Side-chain swaps in a nanobody against a bacterial addiction module antitoxin

This site on a bacterial addiction module antitoxin poses a problem of mixed chemistry. Leucine, valine, proline and tyrosine lie among histidines and charged groups, spread over helices, strands and loops. A binder has to cover the greasy surface while leaving the polar groups access to partners or to water.

Target sequence: MLPIIWRDSARADLAEIIRYIADEALQAARQLKNYLESAVLPLAEHPYLYRSGRVPGTRELVAHPNYVLVYRVAAECIEVVSVLHSRQEYP

Starting nanobody (VHH) sequence: QVQLQESGGGLVQAGGSLRLSCAASGFTIPILLMGWYRQAPGKEREFVAAINGYGITFYADSVKGRFTISRDNAKNTVYLQMNSLKPEDTAVYYCAAITARGDGSSTYWGQGTQVTVSS

The two are predicted to dock like this:
């Protein structure tokens, strides 16, 4: 079972999304944060479940209608690289 | 007690169809993902299809366009419609339910149902 590591950029992405929502709907922001953090947990056991990403060497988890998690399967971990809004330009 | 009850397996000719069902019961925490894995003799268990709580579906490349996963939230049941079946689809199909557990996950497995596709 591979540990899940969040890159600083992914932590910042998540924090920005949550902060934006929390100004108007604190409980919804908390629920979204908990959900997105939970949505990556299956990757520890099922690293290749989700499709290849737009950037070579990454994979994309469409976990929510509005949010995509970008991750890598490294030799000793699962690294979450970015959290994107579904319509966000990426890379 | 946690249970996953599979049904719908059997013998079918190539090009045919089958529909698998898996009913989940006894779960006290939310299921993050429900789906299907399969294992052919002498091979590793491989991912087939999954659906999450938002209804977003995920498929292995080998089954895209032929298999459709769906769910009935009221019954806590997922279905796998398998069309255009090929002999290479022959395997034991396992229902899987994946839940959060602390900072990790737990995968619960059904007993498996045999699907045999004859040529």
């Amino acid at each position: 079972m591979l540990p899940i590591i969040w890159r600083d950029s992914a932590r910042a992405d998540l924090a920005e999304i949550i902060r934006y929502i929390a100004d108007e709907a604190l409980q919804a922001a908390r629920q979204l944060k908990n959900y997105l953090e939970s949505a990556v947990l299956p990757l520890a056991e099922h690293p290749y479940l989700y499709r290849s990403g737009r950037v070579p060497g990454t994979r994309e988890l469409v976990a929510h209608p509005n949010y995509v998690l970008v991750y890598r399967v490294a030799a000793e971990c699962i690294e979450v690289v970015s959290v994107l809004h579904s319509r966000q330009e990426y890379p | 007690q946690v249970q996953l009850q599979e049904s719908g397996g059997g013998l079918v000719q190539a090009g045919g169809s089958l529909r698998l069902s898996c009913a989940a019961s006894g779960f006290t925490i939310p299921i993050l993902l429900m789906g299907w894995y399969r294992q052919a003799p002498g091979k590793e268990r491989e991912f087939v299809a999954a659906i999450n709580g938002y209804g977003i579906t995920f498929y292995a490349d080998s089954v895209k366009g032929r298999f459709t996963i769906s769910r009935d939230n009221a019954k806590n049941t997922v279905y796998l419609q398998m069309n255009s079946l090929k002999p290479e689809d022959t395997a034991v199909y396992y229902c899987a339910a994946i839940t959060a557990r602390g900072d990790g996950s737990s995968t619960y497995w059904g007993q498996g149902t045999q699907v045999t596709v004859s040529s």

Every structure here, like every gain, loss or neutral effect, is a computed estimate rather than a measurement. All swaps are in the nanobody, and each variant is built from and compared with the best design so far. Numbering is sequential along each chain, not by an antibody scheme.

1. Problem: What does serine in place of Asp103 do in CDR3? Solution: Predicted binding is essentially unchanged. Either residue only grazes target Leu41, so the negative charge seems to matter little here. Binder Leu33 loses its contact with target Leu49 at no evident cost. The starting design remains the best so far.

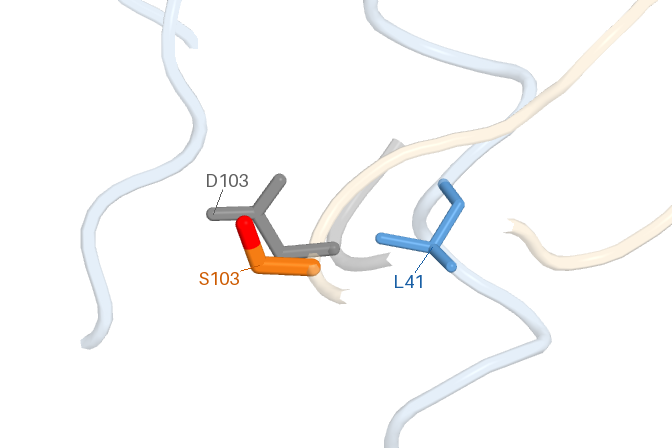
Serine (orange) in place of Asp103 (gray) is shown with target Leu41 (blue). The close-ups each come from a single predicted structure, whose polar contacts are dashed; the description keeps to bonds found in a majority of the models.

2. Problem: How does phenylalanine in place of Gly104, also in CDR3, fare? Solution: It is expected to help, and is kept. The contacts do not readily explain why, since the ring, like glycine, hardly reaches target Leu41. Binder Ser105 gains contact with target Pro42, while binder Leu33 leaves target Leu49 and binder Asn52 loses its hydrogen bond to target Tyr35. Replacing a flexible glycine may steady the loop.

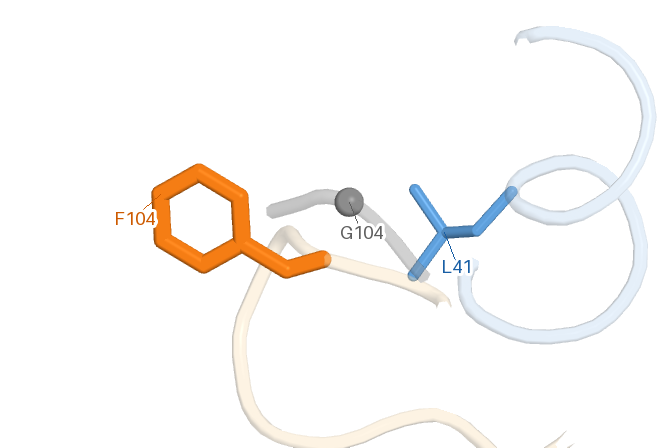
Phenylalanine in place of Gly104 is shown with target Leu41.

3. Problem: What about serine in place of the new Phe104? Solution: The predicted effect is neutral, and Phe104 stays. Serine makes the same glancing contact with target Leu41. Because a small polar residue does about as well as a large ring, the earlier gain probably reflects the removal of glycine more than aromatic packing.

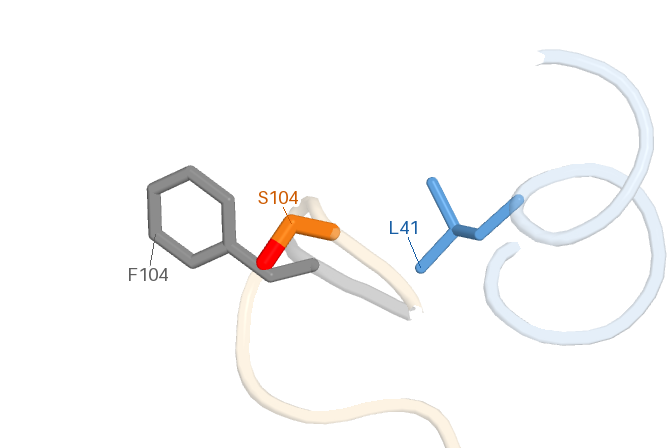
Serine in place of Phe104 is shown with target Leu41.

4. Problem: What follows from serine in place of Met34 in CDR1, with tyrosine in place of Ser105 in CDR3? Solution: A large predicted loss follows, with no reliable bound arrangement, and neither swap is kept. Ser105 normally rests against target Leu41 and Pro42 and hydrogen-bonds to the Leu41 backbone, where a ring may not fit. Met34 has no lasting target contact but may support the nanobody's fold. Either swap could be responsible.

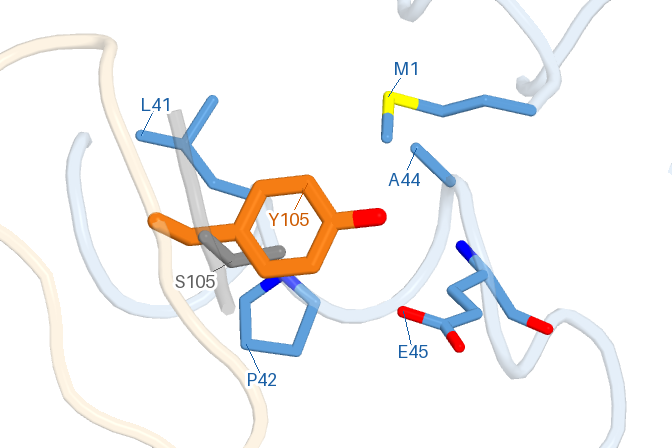
Tyrosine in place of Ser105 is shown with target Met1, Leu41, Pro42, Ala44 and Glu45.

5. Problem: What does valine in place of Ser105 do on its own? Solution: It is expected to hurt badly, and is dropped. The model cannot place this variant with confidence. Valine is only modestly larger than serine, but it is branched and has no hydroxyl for the backbone of target Leu41. That suggests the position needs the hydrogen bond, the small size, or both.

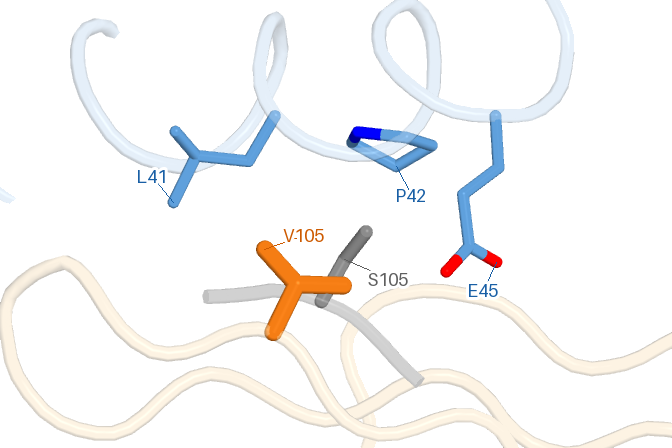
Valine in place of Ser105 is shown with target Leu41, Pro42 and Glu45.

6. Problem: How do asparagine in place of Phe58 in CDR2 and valine in place of Ala100 in CDR3 fare together? Solution: Predicted binding is improved, and both carry forward. Phe58 touches target Tyr50, Leu61 and Val62, whereas asparagine retains only Tyr50. Ala100 merely brushes target Ser38 and Leu41, whereas valine sits against both and Pro42 as well. Fuller packing on the helix is a plausible cause, though neither swap is tested alone.

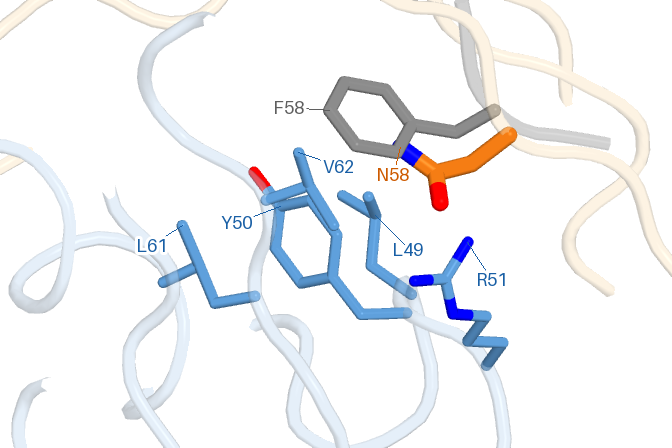
Asparagine in place of Phe58 is shown with target Leu49, Tyr50, Arg51, Leu61 and Val62.

7. Problem: What comes of glutamate in place of Leu33 in CDR1, with alanine in place of Asp103? Solution: Predicted binding is sharply reduced, so the pair is set aside. Leu33 lightly touches target Leu49 and Tyr50, and glutamate forms a hydrogen bond to Tyr50. Position 103 still only skims target Leu41. Elsewhere, binder Ser105 loses its bond to the Leu41 backbone, and binder Trp109 leaves target His46. A charge beside the greasy loop may shift the nanobody, costing more than the new bond repays, but alanine's share is unknown.

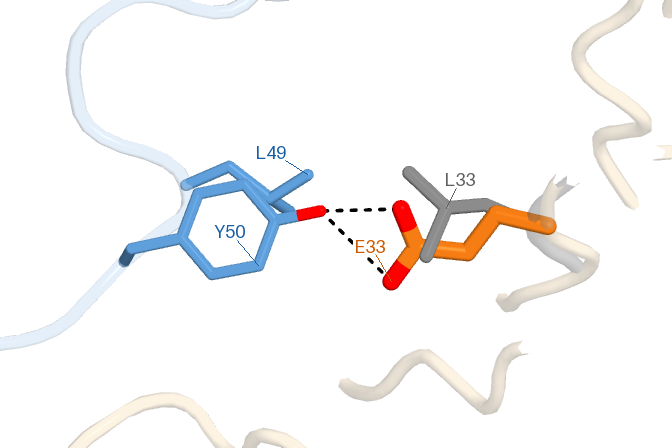
Glutamate in place of Leu33 is shown with target Leu49 and Tyr50.

8. Problem: What about arginine in place of Leu33, with serine in place of Val100? Solution: This is a large predicted loss without a dependable model of the complex, and both swaps are discarded. Arginine brings a long, charged chain to a position near target Leu49 and Tyr50. Serine removes the methyl groups that valine offers target Ser38, Leu41 and Pro42. Both trade hydrocarbon for polarity, and either might be the cause.

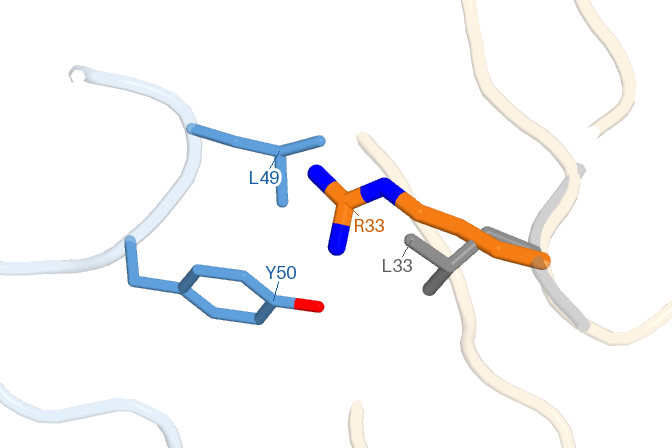
Arginine in place of Leu33, overlaid on the earlier design's pose, is shown with target Leu49 and Tyr50.

9. Problem: What do glutamate in place of Asn58 and serine in place of Asp103 do together? Solution: They give a predicted gain, and this becomes the best design so far. Where asparagine meets only target Tyr50, glutamate lies against Leu49 and Tyr50 and forms a salt bridge with target Arg51. Binder Leu33 also regains its contact with Leu49. Ser103 stays at the fringe of target Leu41 and is neutral alone in variant 1, so the new charge pair is the likelier explanation.

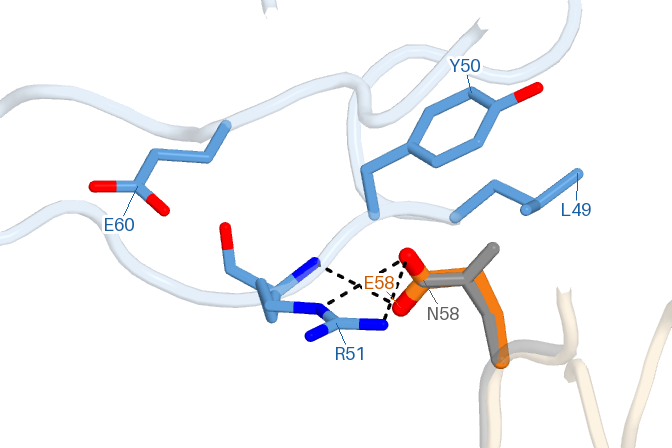
Glutamate in place of Asn58 is shown with target Leu49, Tyr50, Arg51 and Glu60.

10. Problem: How does the design respond to serine in place of Ile56 in CDR2, with tyrosine in place of Val100? Solution: The pair is expected to hurt greatly and is not kept. No trustworthy placement emerges. Serine would cover less of target Val62, His64 and Pro65 than isoleucine does, while tyrosine may crowd valine's seat on target Ser38, Leu41 and Pro42. The two effects cannot be separated.

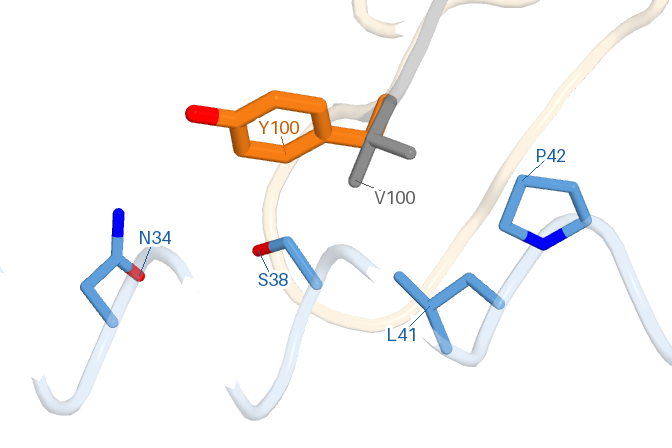
Tyrosine in place of Val100 is shown with target Asn34, Ser38, Leu41 and Pro42.

11. Problem: What happens with phenylalanine in place of Ile56 and glutamine in place of Glu58? Solution: Predicted binding is reduced, so Ile56 and Glu58 stay. Phenylalanine keeps the contacts with target Val62, His64 and Pro65 and adds Ala63. Glutamine still lies against target Leu49 and Tyr50, but the salt bridge to Arg51 is gone, and binder Leu33 slips off Leu49. The missing charge is a reasonable suspect, although the larger ring could also contribute.

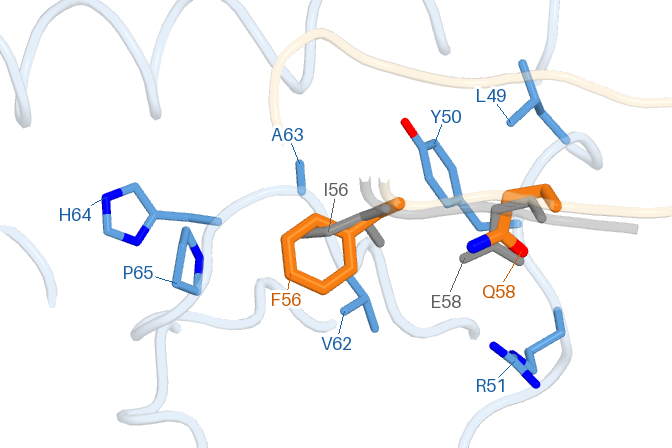
Phenylalanine in place of Ile56 and glutamine in place of Glu58 are shown with target Leu49 to Arg51 and Val62 to Pro65.

12. Problem: What is the effect of arginine in place of Ser105? Solution: The predicted loss is large, the binding mode becomes uncertain, and serine is retained. Although target Glu45 offers an opposite charge nearby, arginine probably cannot reproduce serine's close fit against target Leu41 and Pro42 or its bond to the backbone. This agrees with the result for valine.

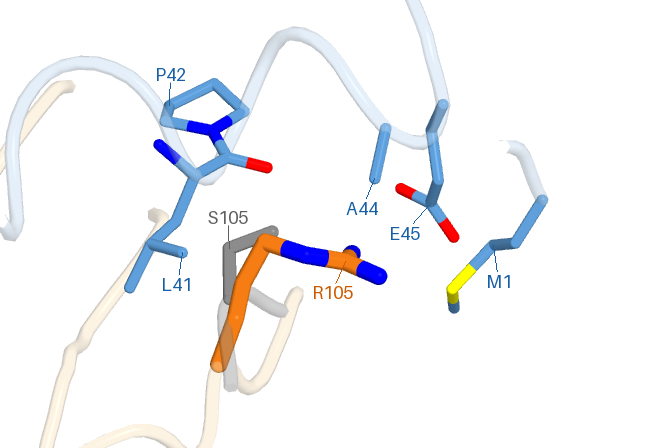
Arginine in place of Ser105 is shown with target Met1, Leu41, Pro42, Ala44 and Glu45.

13. Problem: How does arginine in place of Tyr54 in CDR2 fare? Solution: Predicted binding is greatly reduced, with no convincing complex, and the swap is dropped. Tyr54 nestles against target Tyr35, His64 and Pro65, three ring-bearing residues that suit a flat aromatic partner. A flexible, charged chain seems a poor substitute for that surface.

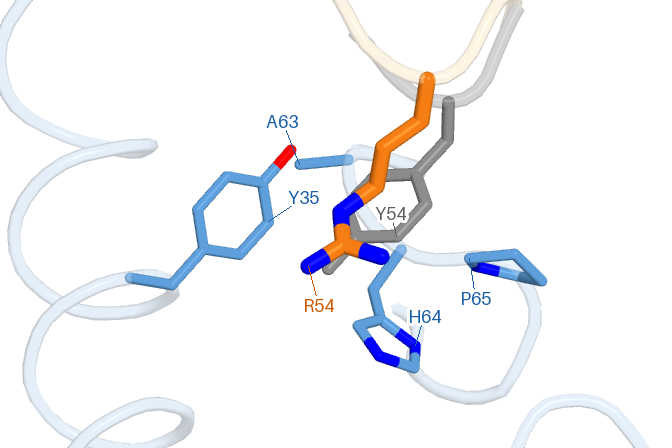
Arginine in place of Tyr54 is shown with target Tyr35, Ala63, His64 and Pro65.

14. Problem: What do isoleucine in place of Val100 and tyrosine in place of Thr107 do in CDR3? Solution: They are expected to hurt severely, leaving the nanobody's position unresolved, and neither carries forward. Thr107 hydrogen-bonds to target Glu45 and His46, and tyrosine would hold its hydroxyl much farther out. Isoleucine adds one carbon where valine meets target Ser38, Leu41 and Pro42. Tyrosine is the more drastic change, but this variant does not isolate it.

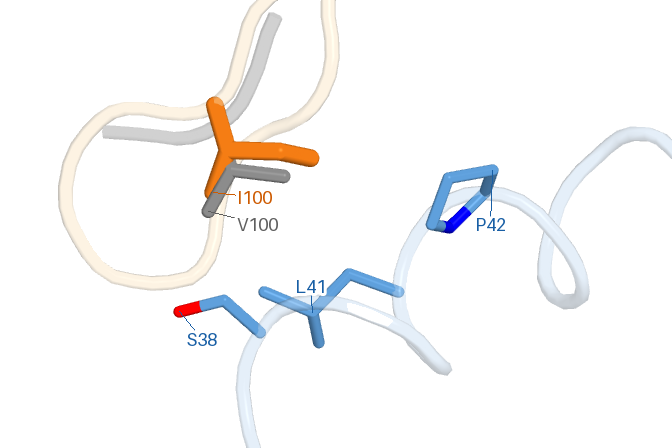
Isoleucine in place of Val100 is shown with target Ser38, Leu41 and Pro42.

15. Problem: What if arginine in place of Tyr54 is paired with threonine in place of Ser105? Solution: The result is a large predicted loss with no settled pose, and both are rejected. Arginine removes the ring facing target Tyr35, His64 and Pro65, a swap that suffices for such a loss in variant 13. Threonine keeps a hydroxyl that might reach the backbone of target Leu41, but its own effect cannot be read here.

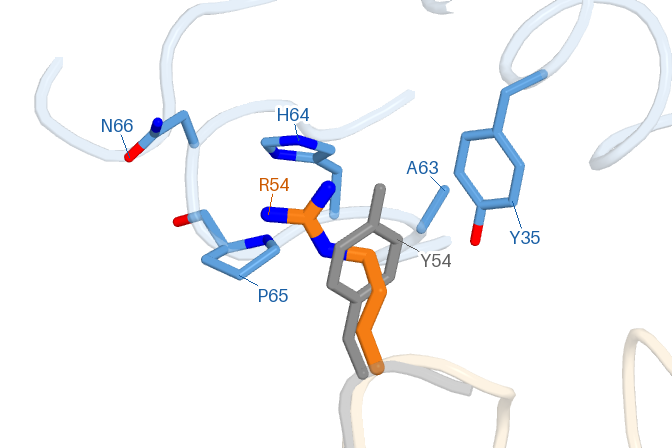
Arginine in place of Tyr54, overlaid on the earlier design's pose, is shown with target Tyr35 and Ala63 to Asn66.

16. Problem: What does threonine in place of Ile98 in CDR3 do? Solution: Predicted binding is much reduced, and Ile98 stays. Isoleucine spans target Pro42 and His46, whereas the shorter, more polar threonine reaches only Pro42. Binder Val100 and Ser105 also lose touch with that proline, suggesting that isoleucine's bulk helps seat the rest of the loop.

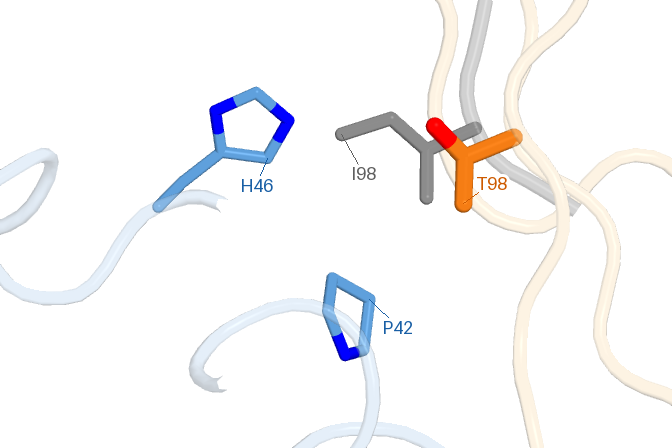
Threonine in place of Ile98 is shown with target Pro42 and His46.

17. Problem: What comes of glutamate in place of Ile56? Solution: It brings a large predicted loss and is not adopted. Glutamate retains target Val62 and His64 but gives up Pro65, and binder Leu33 and Glu58 both lose contact with target Leu49. A carboxylate is probably costly to shield from water on this largely nonpolar patch, where it forms no salt bridge in return.

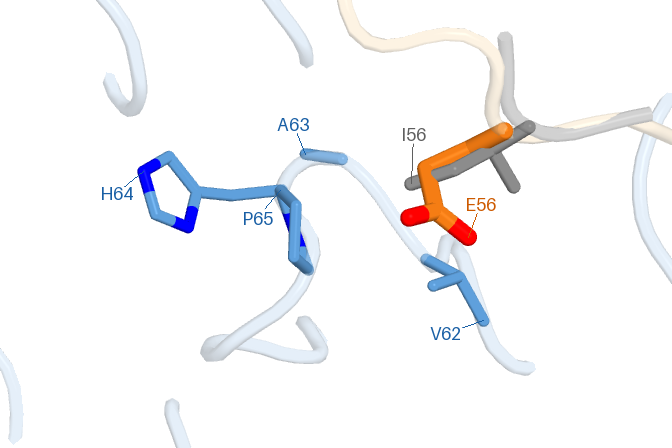
Glutamate in place of Ile56 is shown with target Val62, Ala63, His64 and Pro65.

The best design overall is variant 9, whose predicted binding is greatly improved over the start and whose interface is modelled with confidence. It carries glutamate in place of Phe58, valine in place of Ala100, serine in place of Asp103 and phenylalanine in place of Gly104.

Final nanobody sequence: QVQLQESGGGLVQAGGSLRLSCAASGFTIPILLMGWYRQAPGKEREFVAAINGYGITEYADSVKGRFTISRDNAKNTVYLQMNSLKPEDTAVYYCAAITVRGSFSSTYWGQGTQVTVSS

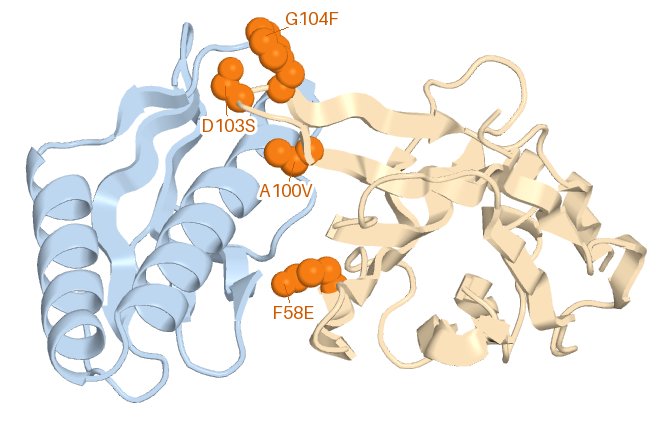
The whole final complex is shown with the target in pale blue, the binder in pale orange and the side chains that differ from the start as orange spheres.

For this target, the predictions favor a CDR3 fitted closely to the helix and the adjoining histidine. That means a bulky aliphatic Ile98 against target Pro42 and His46, a compact Val100 against Ser38, Leu41 and Pro42, and a small Ser105 bonded to the Leu41 backbone. Binder Thr107 supplies hydrogen bonds to target Glu45 and His46, and the framework residues Tyr37 and Trp109 also meet that histidine. Binder positions 103 and 104 are more tolerant, although phenylalanine or serine is preferred to glycine at 104.

In CDR2, the predictions favor an aromatic Tyr54 against target Tyr35, His64 and Pro65, a nonpolar Ile56 against Val62, His64 and Pro65, and an acidic Glu58 paired with Arg51. Binder Leu33 and Phe47 cover target Leu49 alongside. The clearest things to avoid are valine or arginine at binder position 105, arginine at 54, glutamate at 56 and threonine at 98. Charge at 33 and large rings at 100 or 107 are suspect too, though only on the evidence of paired swaps. Overall, the predictions favor snug nonpolar packing and short hydrogen-bonding side chains, with charge placed where it can reach an opposite charge on the target.